# Designing a minibinder against a Novosphingobium LprI-like protein

The target is the lysozyme inhibitor LprI-like N-terminal domain-containing protein from Novosphingobium.

Target sequence: MERADKTETEPRRCLDGASNGSTAGQVGCEVAARDAYDKRMGAAYRALLHALPNDAAGKLREAQRAWLRFRDAHIQASNALFATRQGTMYVPMQAADHTAIVRQRAIELEAQLRIFRIDE

Starting binder: SLREAYEEAAAELEEAVEEGDYEKARKAFRDFMKKYLEAAGVDTEELMKMSDEEFLEWLDKNLSKYPAVGGVGESDVAYLMDLLSLAIELARQ

All structures and binding outcomes here are computed predictions, not measurements.

1. What does S85E do in the binder's fifth helix? The variant is predicted to bind far better and becomes the running best. Serine has no steady partner, whereas glutamate forms a salt bridge with target R46 and a hydrogen bond with target H50, so its reach and negative charge probably explain the gain. Binder A78, M81 and L86 also settle against the target, although binder E14 and E74 lose salt bridges.

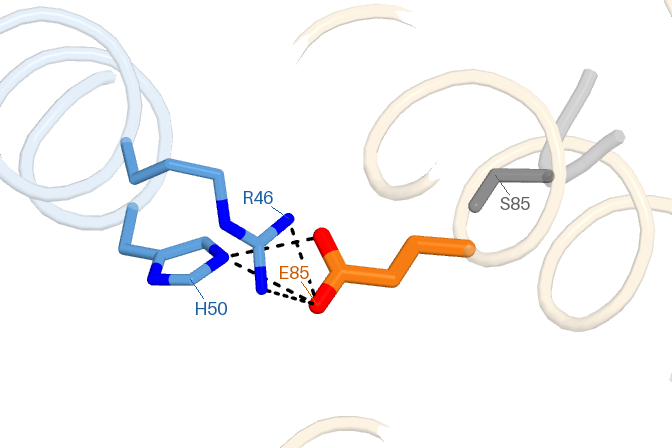
S85E beside target R46 and H50, with the old side chain gray, the new one orange and target residues blue. Only one of the repeated predictions is pictured each time, with dashes for its possible hydrogen bonds; some don't hold up in repeat predictions, and the text doesn't count them.

2. How does A11E, in the binder's first helix, fare? Predicted binding is about the same, and the edit is not kept. Neither alanine nor glutamate makes a lasting contact with the target.

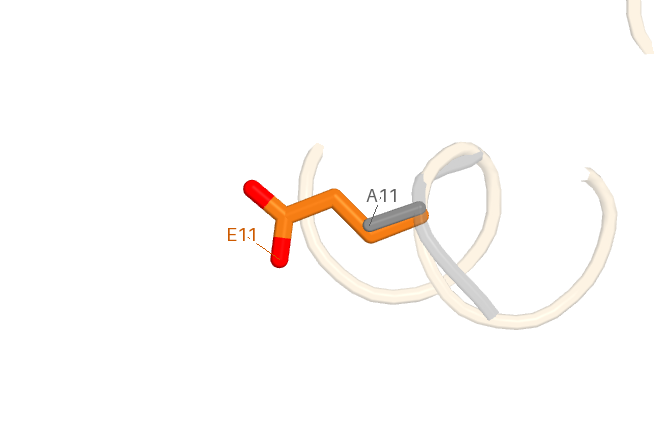
A11E, with no target residue close enough to draw.

3. What happens with L86E, in the fifth helix? It underperforms the running best by a wide margin in silico and is dropped. Leucine rests against target R61, and glutamate keeps that contact while adding a salt bridge. The contacts alone do not explain the loss, but a nonpolar side chain may better suit the arginine's hydrocarbon stem.

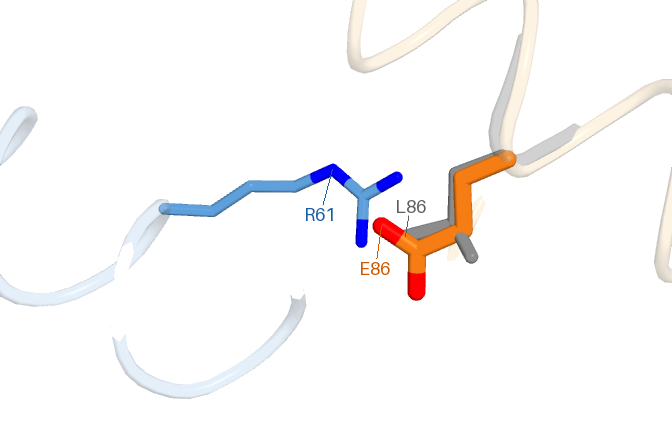
L86E beside target R61.

4. What follows from S75N, earlier in the same helix? The variant is predicted to bind much worse, so serine stays. Both side chains hydrogen-bond to target D38 and touch target M41, but with asparagine, binder Y66 and E74 lose their backbone hydrogen bonds to target K39 and D38, respectively. The larger amide may disturb a close fit.

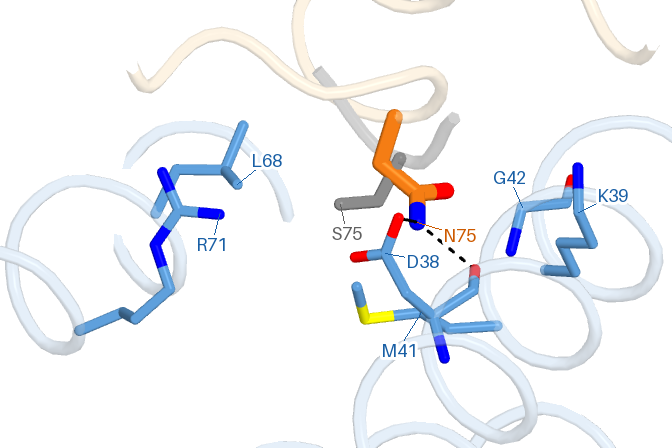
S75N among target D38, K39, M41 and their neighbors.

5. How does the binder respond to M81F? It underperforms badly in silico, and methionine is retained. Either residue lies against target R46, but with phenylalanine the adjacent binder D82 loses its hydrogen bond and packing with target Y45. A rigid ring plausibly fits here less easily than a flexible chain.

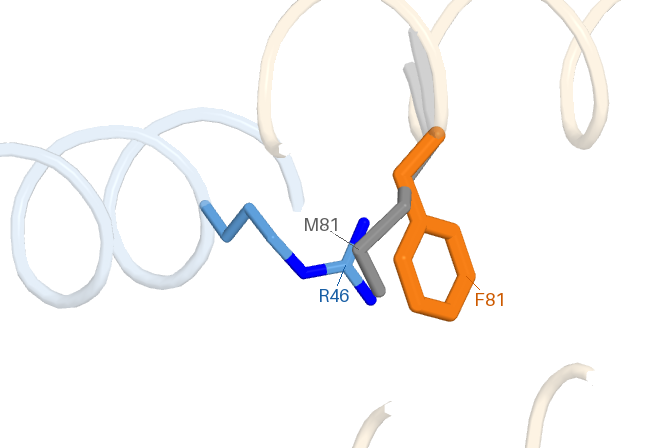
M81F beside target R46.

6. What is the effect of A78L, one helical turn away? Predicted binding is far worse, and the edit is discarded. Leucine meets target G42 and R46 as alanine does, yet binder E74 and S75 lose their packing against target K39 and M41, and new salt bridges elsewhere do not compensate. Glycine lets a neighboring helix come very close, which probably favors a small residue opposite it.

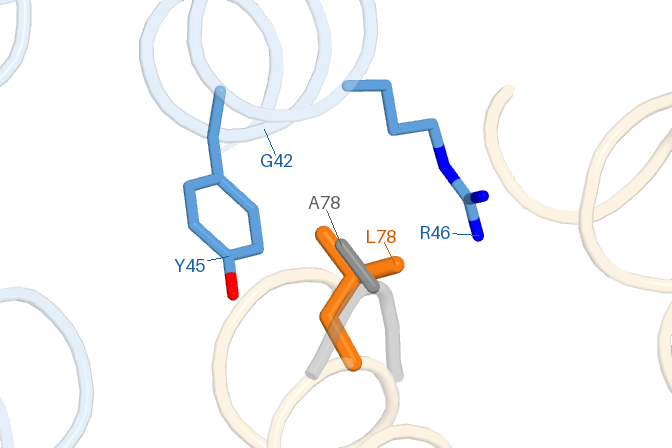
A78L with target G42, Y45 and R46.

7. What about A78W at the same position? This too is predicted to bind far worse than the running best, which keeps alanine. Tryptophan touches target R46 but not G42, while binder S75, M81 and D82 lose their packing against target M41, R46 and L49, respectively. Losses along the helix suggest that bulk here pries it from the target.

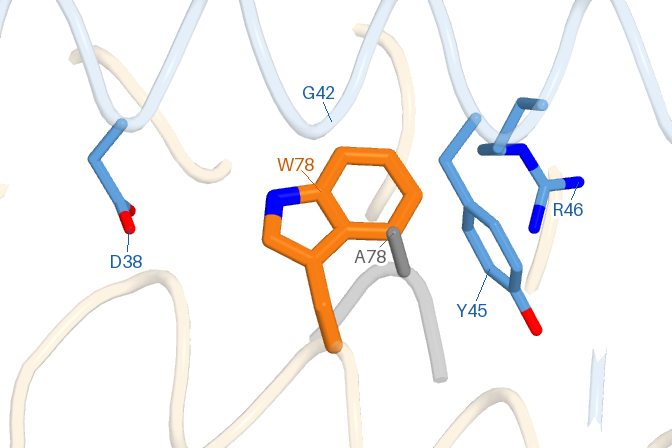
A78W with target D38, G42, Y45 and R46.

8. How does A11E+E74K compare? The pair underperforms in silico and is left behind. Binder position 11 still has no steady partner. Lysine at 74 keeps glutamate's backbone hydrogen bond to target D38 and its contact with target K39, but binder Y66 loses its backbone bond to that lysine. Since A11E alone changes little, E74K is the likelier cause, perhaps because it brings positive charges together.

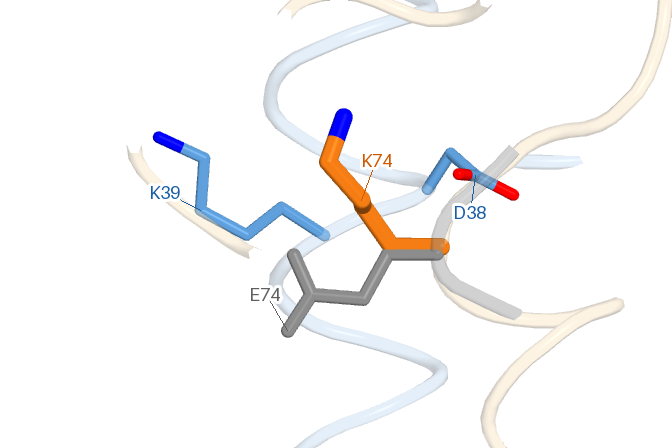
E74K beside target D38 and K39.

9. What comes of L56R+Y79A? The design is predicted to bind much worse, and neither edit is kept. Binder position 56, in the fourth helix, has no stable target contact before or after. Binder Y79 lies against target R65 and L68, whereas alanine only grazes L68, and binder D60 also loses its salbridge-forming contact with target R46. Removing the ring's broad surface probably hurts, although this step does not separate the edits.

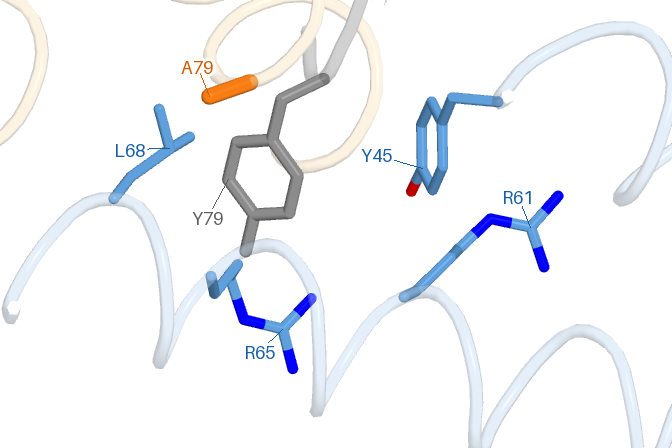
Y79A with target Y45, R61, R65 and L68.

10. What does Y66W+D82M do? It underperforms severely in silico and is set aside. In the running best, the binder's loop residue Y66 makes a backbone hydrogen bond to target K39, while binder D82 hydrogen-bonds to target Y45, touches L49 and pairs with R61. The variant cannot be placed reliably on the target, so its contacts are unknown. Methionine cannot reproduce aspartate's polar bonds, but either edit could be responsible.

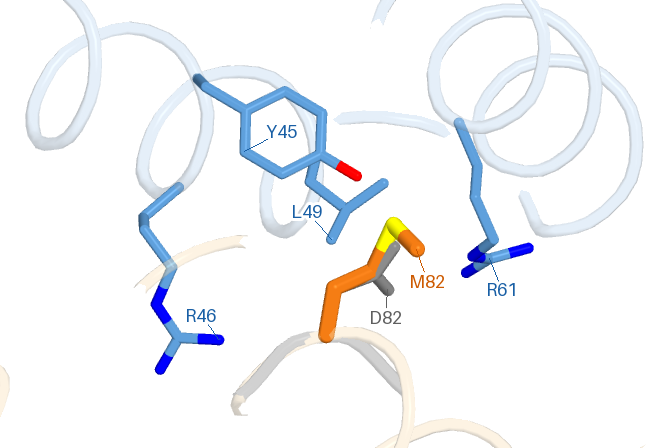
D82M, with the variant overlaid on the earlier design's pose, near target Y45, R46, L49 and R61.

11. How does L86Q turn out? Predicted binding is worse, so leucine remains. Glutamine still leans on target R61, but binder A78 loses contact with target G42. Together with step 3, this suggests that position 86 prefers a hydrophobic side chain to a polar one, whether charged or neutral.

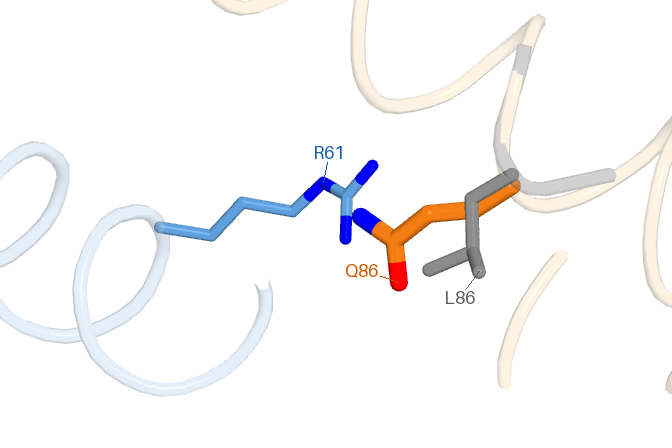
L86Q beside target R61.

12. What results from Y79D+M81W? The pair is predicted to bind far worse and is not carried forward. Aspartate retains tyrosine's contacts with target R65 and L68 and adds a salt bridge to R65, while tryptophan, like methionine, touches target R46. However, binder D60 loses its salt bridge to R46, and binder D82 loses its hold on target Y45. The latter also happens with M81F, hinting that a ring at 81 disturbs its neighbor, though Y79D may share the blame.

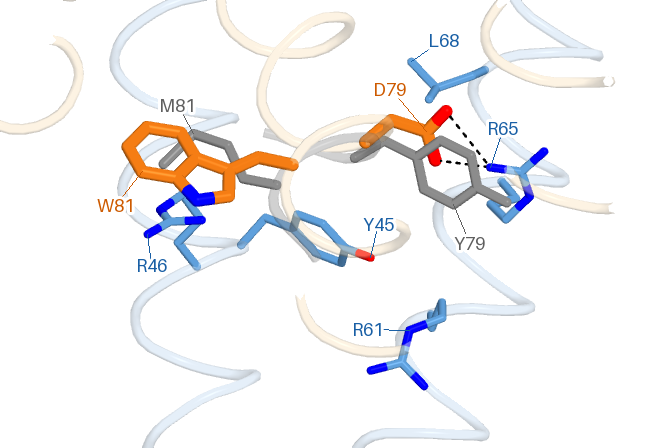
Y79D+M81W with target Y45, R46, R61, R65 and L68.

13. How does E74Y+S75A fare? It outperforms the running best in silico and takes its place, carrying S85E along. Both positions keep their backbone hydrogen bonds to target D38. Tyrosine spreads across target K39, G42 and A43, where glutamate lies against K39 alone. Alanine gives up serine's side-chain hydrogen bond to D38 but still touches target M41. The ring's wider coverage may help, as may a small nonpolar residue at 75, but neither edit is tested alone.

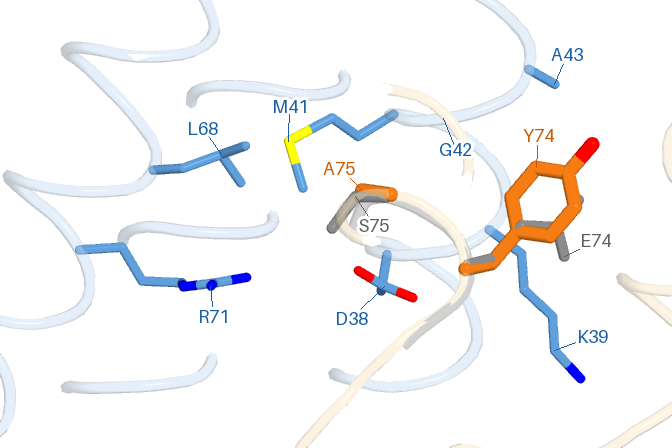
E74Y+S75A among target D38, K39, M41, G42, A43 and their neighbors.

14. What does A40L+L86E do to this design? It is predicted to bind worse, and both edits are dropped. Binder position 40, in the second helix, makes no steady target contact with either side chain. Glutamate at 86 again keeps leucine's contact with target R61 and adds a salt bridge. Step 3 makes L86E the likely cause, although an effect of A40L cannot be excluded.

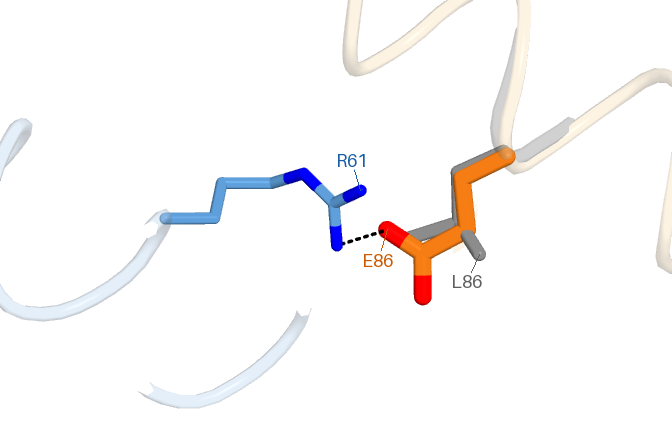
L86E next to target R61.

15. What happens when A11E is made on the present running best? The two designs perform about equally in silico, so alanine stays. As in step 2, neither side chain engages the target in any lasting way.

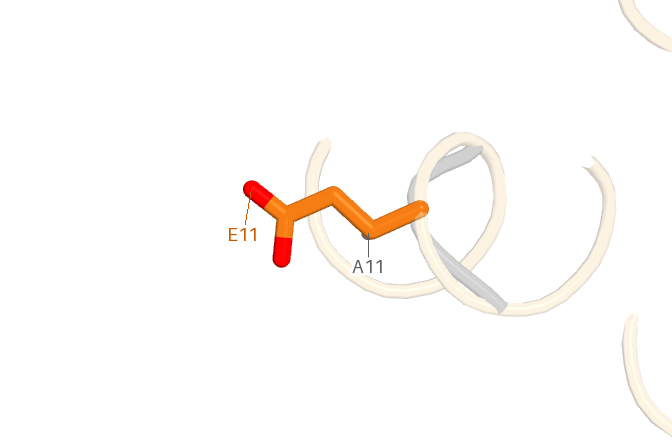
A11E, with no target residue near enough to show.

16. What is the effect of D82F? The variant is predicted to bind far worse and is rejected. In the running best, binder D82 hydrogen-bonds to target Y45, nestles against Y45 and L49, and now forms its salt bridge with target R46. Phenylalanine touches target L49, A57 and R61 but makes neither polar bond, and binder L86 loses contact with R61. New packing apparently cannot replace what the carboxylate provides.

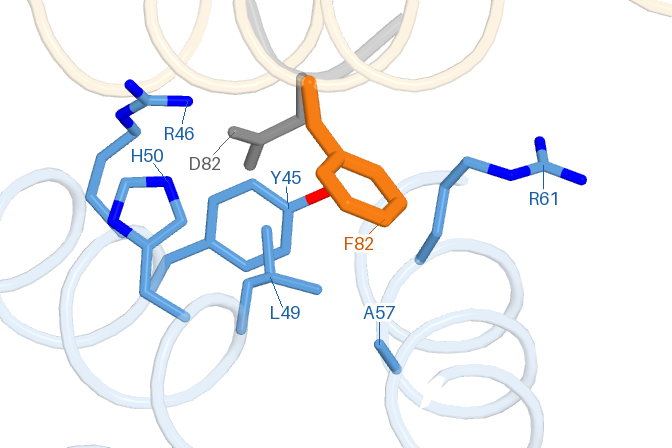
D82F with target Y45, R46, L49, H50, A57 and R61.

The best design overall carries E74Y+S75A+S85E, from steps 1 and 13. It is predicted to bind far better than the starting binder, and its interface is modelled with confidence.

Final binder: SLREAYEEAAAELEEAVEEGDYEKARKAFRDFMKKYLEAAGVDTEELMKMSDEEFLEWLDKNLSKYPAVGGVGYADVAYLMDLLELAIELARQ

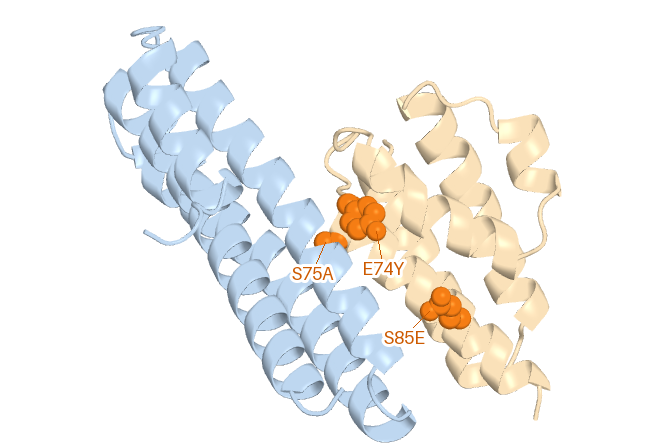
The whole final complex, with the target pale blue, the binder pale orange and the side chains that differ from the start as orange spheres.

The predictions favor a binder whose fifth helix lies close along the target's helices and offers acidic side chains to target R46. Binder D82 and E85 both pair with that arginine while hydrogen-bonding to target Y45 and H50, respectively. Around them, the preferred binder residues are a small alanine at 78 opposite target G42, a flexible methionine at 81 and a nonpolar leucine at 86 against target R61. Tyrosine at 74 and alanine at 75 are favored as a pair, and tyrosine at 79 appears to suit target R65 and L68, though it is only changed alongside other edits. Binder R3, E7, E14, D60 and D76 supply further salt bridges, whose individual worth is untested.

The predictions disfavor larger side chains at binder positions 75 and 78, rings at 81, a hydrophobic replacement at 82, polar residues at 86 and probably a positive charge at 74. Although the site is rich in arginine, an added salt bridge does not guarantee better predicted binding: acid helps at 85, where it replaces an idle serine, and hurts at 86, where it replaces a leucine already in contact.